# Side-chain swaps in a minibinder against YttP

The site on the putative HTH-type transcriptional regulator YttP from Halodesulfovibrio is a mostly helical surface where charged side chains lie among leucines and alanines. A binder has to cover the nonpolar patches while leaving the nearby charges with either water or a partner. All binding changes and structures described here are computed, with a model judging predicted interfaces, and none is measured.

Target sequence: MGTSKNSEITCLKIIEAAGQLFAEKGFKAVTVREIVSAADTHLSALNYHFKNKEALYVGVLEDACRSVATTKEDQQALLKLPSTQALFAYVQGCVEGYVTQDGQEWRVALVSRNTVAPEAISNDIIQRYFHSELHFLSKIIARILEKPEDHPQTHFSALSLFGLMDAFGFYGVHTKGLSPTIVSNMQDSTWLAEHIVSLFVSGATSLKM

Starting binder, 76 residues: SAEEIVEAAAREATDYFDDDGKRIVADPDKLAEFKRMLAKLARMGSAEAAHTVNQLRRKLLSRQRRHLVEQYEANS

The two are predicted to dock like this:
């Protein structure tokens, strides 16, 4: 009875430790021993909550995807906005996770790692996550381009936008030597989203076809 | 104890967010204060703190998006 709360706390410690390690080193390089040590727990507790390392990885990745994904409720809300405002709100939420240091970094990093270089064990989960996000983003972009949602230009523009957002997640550490203004702007998700959306819309609407 | 300090900070942030975050998203000063509370909680380094930060940030993002829609509809 009192062990249920302690069991939940132990599960949280395992998820946090495993998530950080998997995001940093990938599935194969992380050992169960490292996870148990980082979580300050025992192998028996890990096995009680998760069947094995593979099941833990899948569960951690599913938790990360749920944390970063746009919910159906949020999708419906954003679609009520004018298209460029909807795009801004979407991008601002995405880049907030890249630029702030508030405990979500491993979740965004783990999803990004699996999007770029999926593990065989995680392919189905990451494919569903990416397809859902691409499908939603394509609705907004199709409205901006005045093209069908499944038009090649709509899809390639959506992929290009993911790339623009990822650039600030991957290269942000390299901006510290450039100027105080750049460092300050990297901390401002509103400014960054305005920058990305302005650049994207100008480029995407200039394309012929 | 360290656990009690973390739990108190998590409760403080959760209580501040109360009322579905509506007052926070409408007031830039309250939003900034709440973000500072989350950052403080995140720096404590416990799994419980990290979990609370994650949950509250997800709720905040969703509330901010709904707030934008509400403002657009009110001005239309």
């Amino acid at each position: 009875m009192g062990t249920s709360k302690n069991s939940e706390i132990t599960c949280l410690k395992i998820i946090e430790a495993a998530g950080q390690l998997f995001a940093e080193k990938g599935f194969k390089a992380v050992t169960v021993r490292e996870i148990v040590s980082a979580a300050d727990t025992h192998l028996s507790a890990l096995n009680y909550h998760f069947k094995n390392k593979e099941a833990l990885y899948v569960g951690v990745l599913e938790d990360a995807c749920r944390s970063v994904a746009t919910t159906k409720e949020d999708q419906q809300a954003l679609l009520k906005l004018p298209s460029t405002q909807a795009l801004f709100a979407y991008v601002q939420g995405c880049v907030e996770g890249y630029v702030t240091q508030d405990g979500q970094e491993w979740r965004v990093a783990l999803v990004s790692r699996n999007t770029v270089a999926p593990e065989a064990i995680s392919n189905d989960i990451i494919q569903r996550y990416f397809h859902s996000e691409l499908h939603f983003l394509s609705k907004i972009i199709a409205r901006i381009l005045e093209k069908p949602e499944d038009h090649p230009q709509t899809h390639f523009s959506a992929l290009s936008l993911f790339g623009l957002m990822d650039a600030f997640g991957f290269y942000g550490v390299h901006t510290k030597g450039l100027s105080p203004t750049i460092v300050s702007n990297m901390q401002d998700s509103t400014w960054l989203a305005e920058h990305i959306v302005s650049l994207f819309v100008s480029g995407a609407t200039s394309l012929k076809m | 104890s360290a656990e009690e300090i973390v739990e108190a900070a998590a409760r403080e942030a959760t209580d501040y967010f109360d009322d579905d975050g509506k007052r926070i998203v409408a007031d830039p000063d309250k939003l900034a204060e709440f973000k500072r509370m989350l950052a403080k909680l995140a720096r404590m380094g416990s799994a419980e703190a990290a979990h609370t930060v994650n949950q509250l940030r997800r709720k905040l993002l969703s509330r901010q998006r709904r707030h934008l829609v509400e403002q657009y509809e009110a001005n239309s």

Each mutant is made from the running best, initially the starting binder, and compared with it. Swapped residues always belong to the binder and lie in its fourth helix unless noted.

1. The first mutant puts asparagine in place of Val53, tyrosine in place of Arg65 and tryptophan in place of Glu73. Val53 rests against target Asp102, and Glu73 grazes target Lys80. Arg65 forms a salt bridge with target Asp74, touches Leu78 and hydrogen-bonds to the Tyr90 backbone. The predicted effect is strongly negative. No reliable bound arrangement emerges, and the three swaps cannot be judged separately.

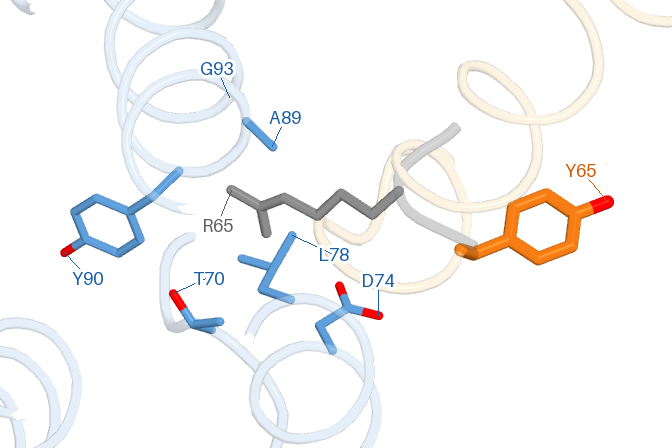
Tyrosine (orange) in place of binder Arg65 (gray), with target residues including Asp74, Leu78 and Tyr90 in blue. Here and below, any dashes link polar atoms that lie close in one sampled model; the description keeps to bonds found in a majority of the models.

2. Next come methionine in place of first-helix Glu7, asparagine in place of Arg57 and glutamine in place of Tyr72. On the target, the old residues respectively brush Lys5, pair with Asp102 and cover Leu81 and Pro82. Affinity is expected to fall sharply. The binder's placement becomes uncertain, perhaps because a salt bridge and a nonpolar contact go together.

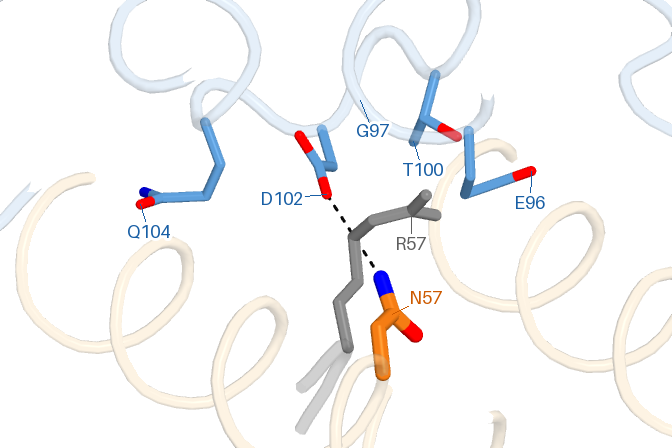
Asparagine in place of Arg57, with target Glu96, Asp102 and Gln104.

3. Phenylalanine in place of His51, which lies against target Leu12, is predicted to be deleterious. The model cannot settle on a complex. A nonpolar ring would seem to suit leucine, so histidine's polarity or smaller size may matter.

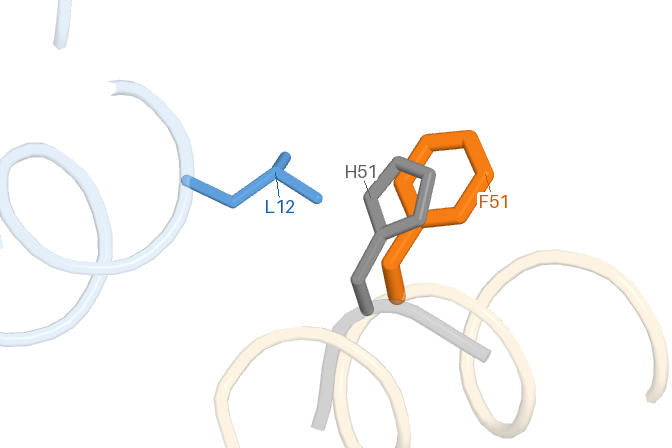
Phenylalanine in place of His51, with target Leu12.

4. This mutant has leucine in place of third-helix Lys35, glutamate in place of Arg58 and arginine in place of Ser62. Lys35 has no steady partner, Arg58 touches target Ser67, and Ser62 hydrogen-bonds to target Asp74. The set is predicted to be highly deleterious. With no dependable complex to inspect, charge reversal at 58 and crowding at 62 are only possible causes.

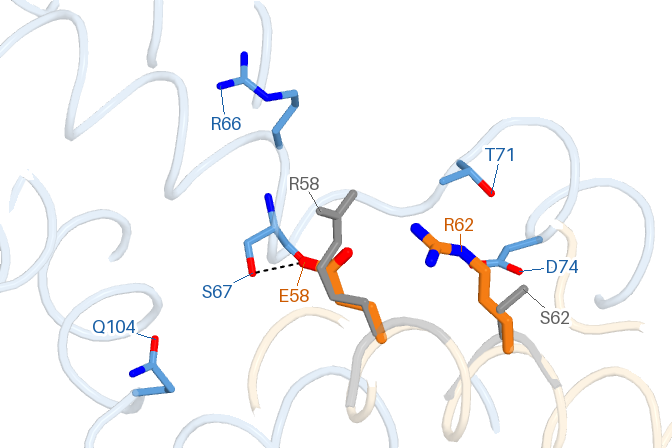
Glutamate in place of Arg58 and arginine in place of Ser62, with target Ser67 and Asp74.

5. Lysine goes in place of Asn54, tyrosine in place of Arg57 and glutamate in place of Arg65. Asn54 hydrogen-bonds to target Ser67 and touches Arg107, while the two binder arginines pair with target Asp102 and Asp74. A large loss of affinity is predicted. The binding mode is unresolved, though removing both salt bridges and setting an acid near target Asp74 could be costly.

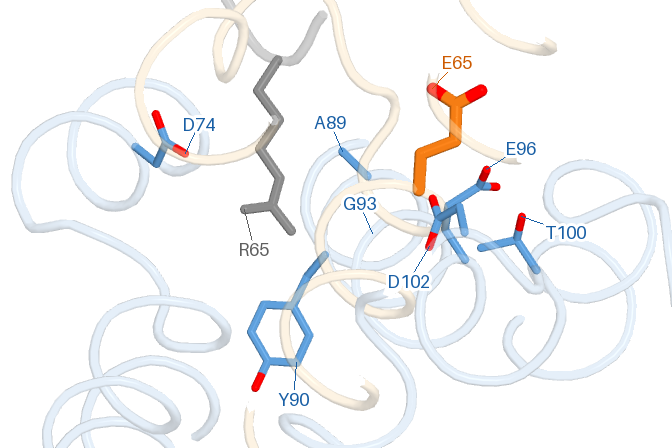
Glutamate in place of Arg65, with target Asp74, Ala89 and Tyr90.

6. Asparagine in place of Ser62 alters a hydrogen-bond partner of target Asp74. The predicted effect is strongly negative, and the binder finds no convincing position. Asparagine can also donate hydrogen bonds, which suggests that serine's short reach is what fits.

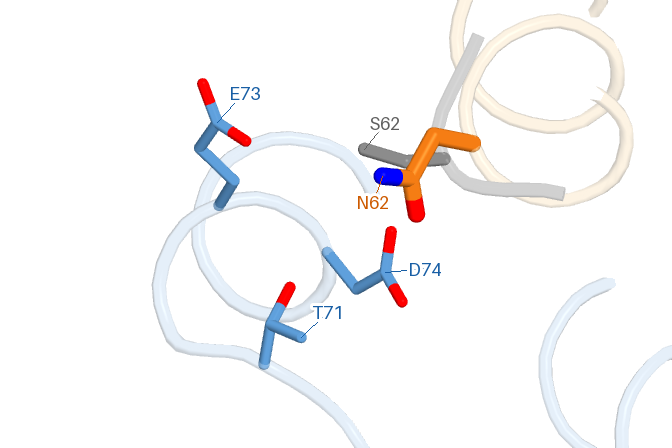
Asparagine in place of Ser62, with target Thr71, Glu73 and Asp74.

7. Here the swaps are valine in place of His51, histidine in place of Arg57 and tyrosine in place of Val69. The first two positions meet target Leu12 and Asp102, while Val69 nestles among target Ala77, Lys80 and Leu81. The combination is expected to reduce affinity. Its geometry is uncertain, but histidine, short and mostly uncharged, probably replaces arginine poorly.

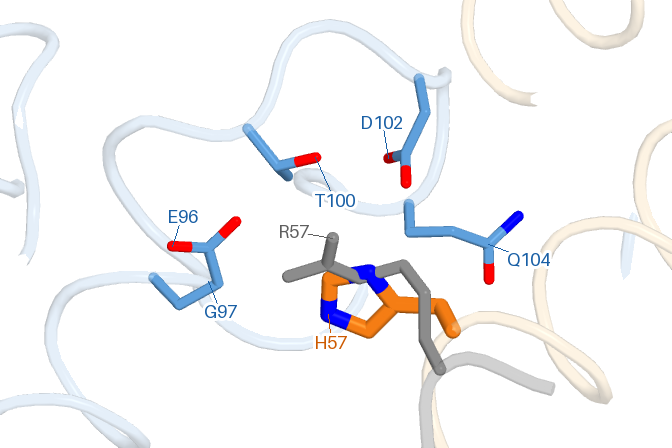
Histidine in place of Arg57, with target Glu96, Asp102 and Gln104.

8. Valine in place of Ala47, which touches target Leu12 and Lys13, is predicted to be neutral and is not kept. Valine holds the same partners, while binder Ala50 loses contact with target Glu16. The extra bulk apparently brings no net gain.

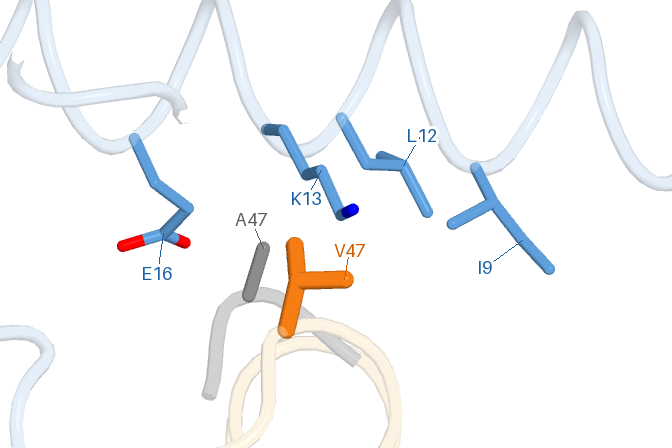
Valine in place of Ala47, with target Leu12, Lys13 and Glu16.

9. This mutant carries valine in place of Glu48, aspartate in place of Ala50 and asparagine in place of Arg65. Their respective target partners include Ile9, Glu16 and Asp74. Predicted affinity drops steeply. No trustworthy complex results, and repulsion between the new aspartate and target Glu16 is one plausible contributor.

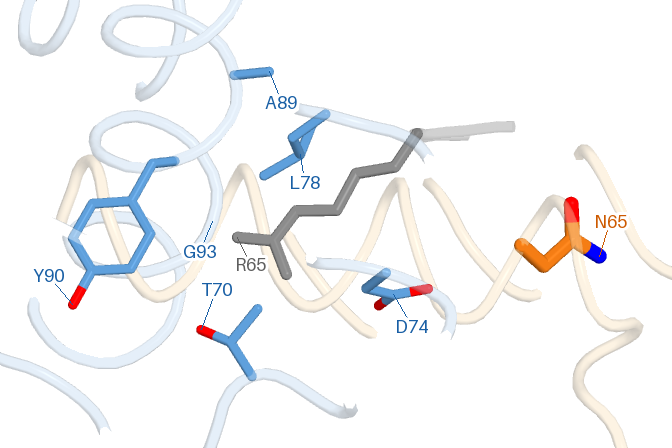
Asparagine in place of Arg65, with target Asp74, Leu78 and Tyr90.

10. Leucine in place of Val69 adds one carbon beside target Ala77, Lys80 and Leu81. It is predicted to be highly deleterious, leaving the binder without a clear placement. Both residues are nonpolar, so shape is the likely problem.

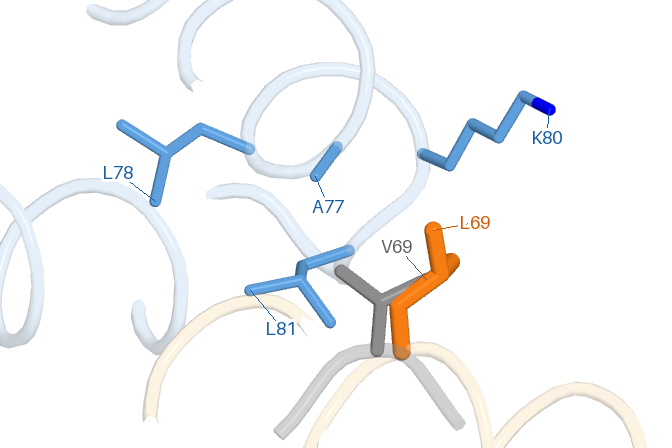
Leucine in place of Val69, with target Ala77, Lys80 and Leu81.

11. Tyrosine in place of Val69, now alone, offers the same target patch an aromatic ring. This is expected to reduce affinity greatly. The complex is again ill-defined, consistent with a niche too small for either leucine or tyrosine.

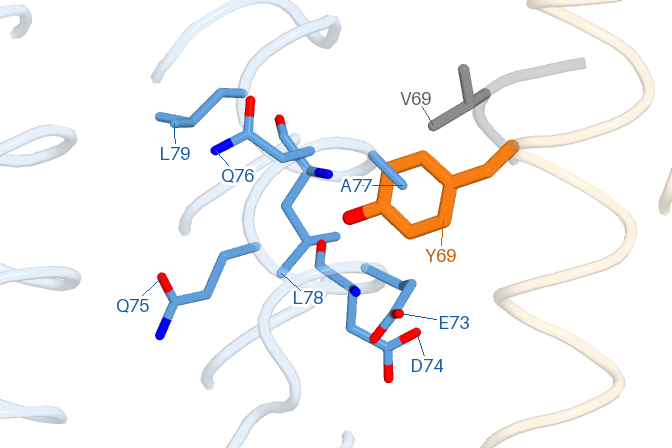
Tyrosine in place of Val69, overlaid on the earlier pose, with target Asp74, Ala77 and Leu78.

12. Tyrosine in place of Arg65, also alone, changes the residue that reaches target Asp74, Leu78 and the Tyr90 backbone. The predicted effect is positive, and this mutant becomes the running best. Tyr65 gives up the salt bridge and hydrogen bond but lies against target Asp74, Leu78 and Ala89. A ring probably suits this partly nonpolar patch, and the loss in mutant 1 evidently involves its other swaps.

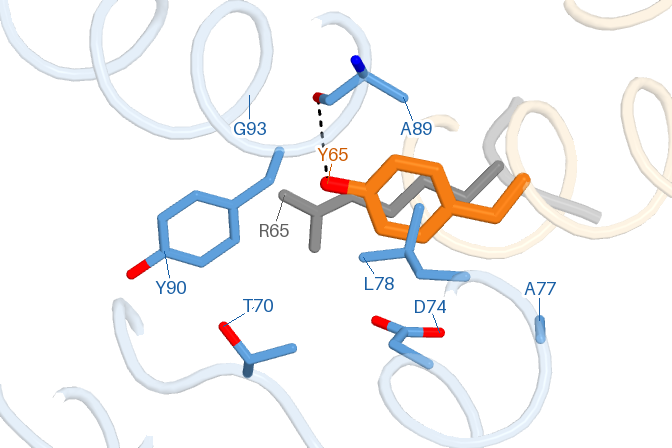
Tyrosine in place of Arg65, with target Asp74, Leu78 and Ala89.

13. The running best receives threonine in place of loop residue Ser46, isoleucine in place of Val53 and tyrosine in place of Lys59. Only Val53 has a steady target partner, Asp102. The set is predicted to be neutral and is not carried forward. Ile53 keeps that contact, the other two make no lasting ones, and binder Asn54 loses touch with target Gln104. Position 53 seems to tolerate a little more bulk.

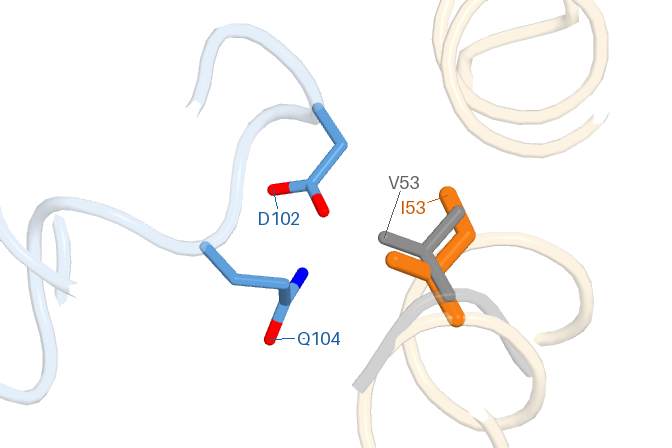
Isoleucine in place of Val53, with target Asp102 and Gln104.

14. Glutamine in place of first-helix Phe17 joins histidine in place of Ala50 and tyrosine in place of Val69. Phe17 touches target Gln85, Ala50 meets target Glu16 and hydrogen-bonds through its backbone to Gln104, and Val69 occupies its niche. The predicted effect is strongly negative. No clear binding mode remains, and Tyr69, unfavorable alone earlier, may be enough to explain this.

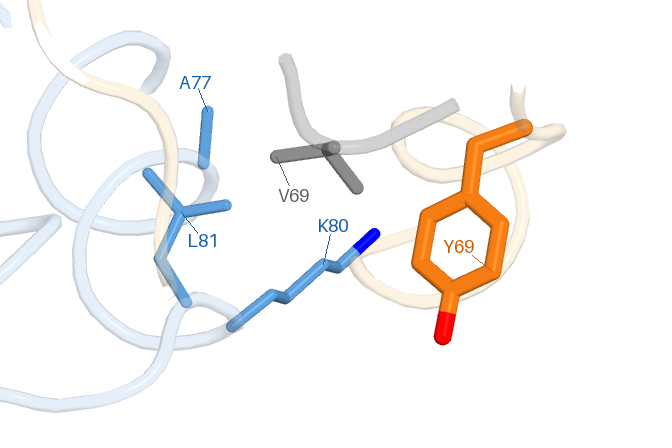
Tyrosine in place of Val69, with target Ala77, Lys80 and Leu81.

15. Glycine in place of Leu56, which has no lasting contact with the target, is expected to reduce affinity severely. The model no longer places the binder reliably. Interface contacts do not explain this, but glycine may loosen the helix or the binder's own packing.

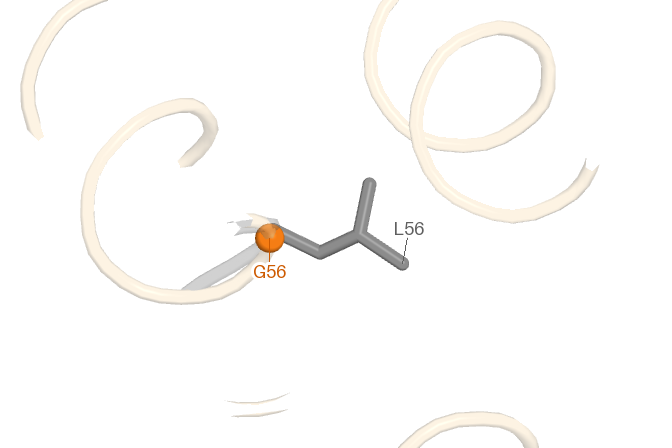
Glycine in place of Leu56, with no target residue near enough to draw.

16. This mutant has valine in place of first-helix Ala10, arginine in place of Gln64 and tyrosine in place of His67. None of the old residues steadily touches the target. The trio is predicted to be highly beneficial, and all three enter the running best. Arg64 forms a salt bridge with target Glu96, which binder Lys35 gives up, while Val10 and Tyr67 find no steady partner. Binder Arg57 also gains contact with target Gln104, and binder Glu48 leaves target Ile9. The new charge pair is a plausible cause, although no mutant isolates it.

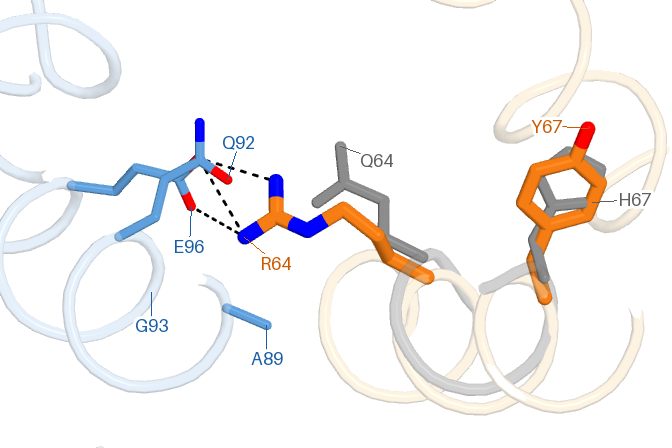
Arginine in place of Gln64 and tyrosine in place of His67, with target Gln92 and Glu96.

17. Isoleucine goes in place of Ala47, arginine in place of Ala50 and threonine in place of Val53. On the target, the first meets Leu12 and Lys13, the second Glu16 and Gln104, and the third Asp102. The predicted effect is strongly negative. Ile47 adds contact with target Glu16, Arg50 forms a salt bridge to it, and Thr53 stays against Asp102. However, target Gln104 loses both its hydrogen bond to the backbone at binder position 50 and its contact with binder Arg57. The bulkier residues may shift the helix, costing more than the added contacts return.

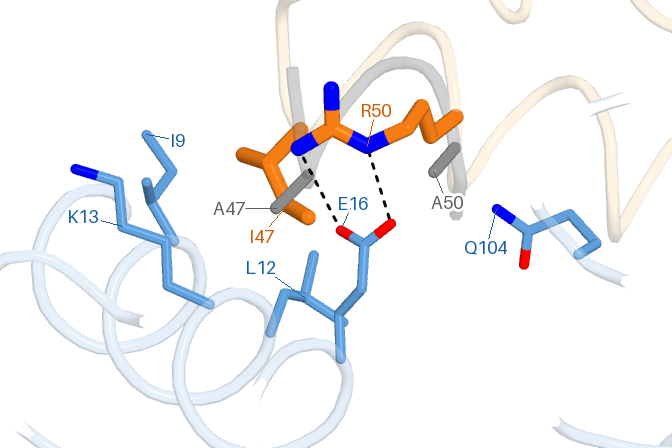
Isoleucine in place of Ala47 and arginine in place of Ala50, with target Leu12, Glu16 and Gln104.

18. Alanine in place of Tyr72, which rests on target Pro82, is predicted to be highly deleterious. The bound position becomes uncertain. Aromatic rings often sit well against proline, so this one may anchor the end of the helix.

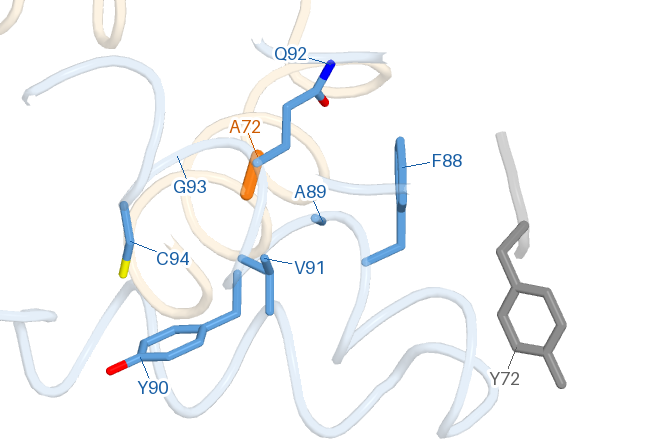
Alanine in place of Tyr72, overlaid on the earlier pose, with target Phe88 through Cys94.

The best design overall is mutant 16, which carries Val10, Arg64, Tyr65 and Tyr67 and is predicted to bind far better than the start.

Final sequence: SAEEIVEAAVREATDYFDDDGKRIVADPDKLAEFKRMLAKLARMGSAEAAHTVNQLRRKLLSRRYRYLVEQYEANS

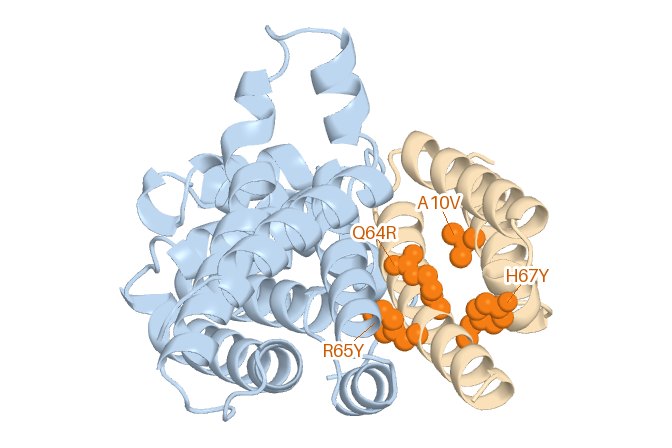
The final complex, with the target pale blue, the binder pale orange and the changed side chains as orange spheres.

The predictions favor a long binder helix that matches this target patch by patch. Arginines at 57 and 64 pair with target Asp102 and Glu96, though neither is tested alone. Binder Asn54 and Arg58 hydrogen-bond to target Ser67, and a small serine at 62 suits target Asp74. Toward the helix's end, the favored residues are tyrosine at 65 against target Leu78 and Ala89, compact valine at 69, and tyrosine at 72 over target Pro82. At 51, histidine is preferred to phenylalanine.

The predictions argue against enlarging positions 62 or 69, removing the ring at 72, or putting glycine at 56. More tentatively, since those swaps never come alone, they favor keeping position 50 small and position 53 nonpolar.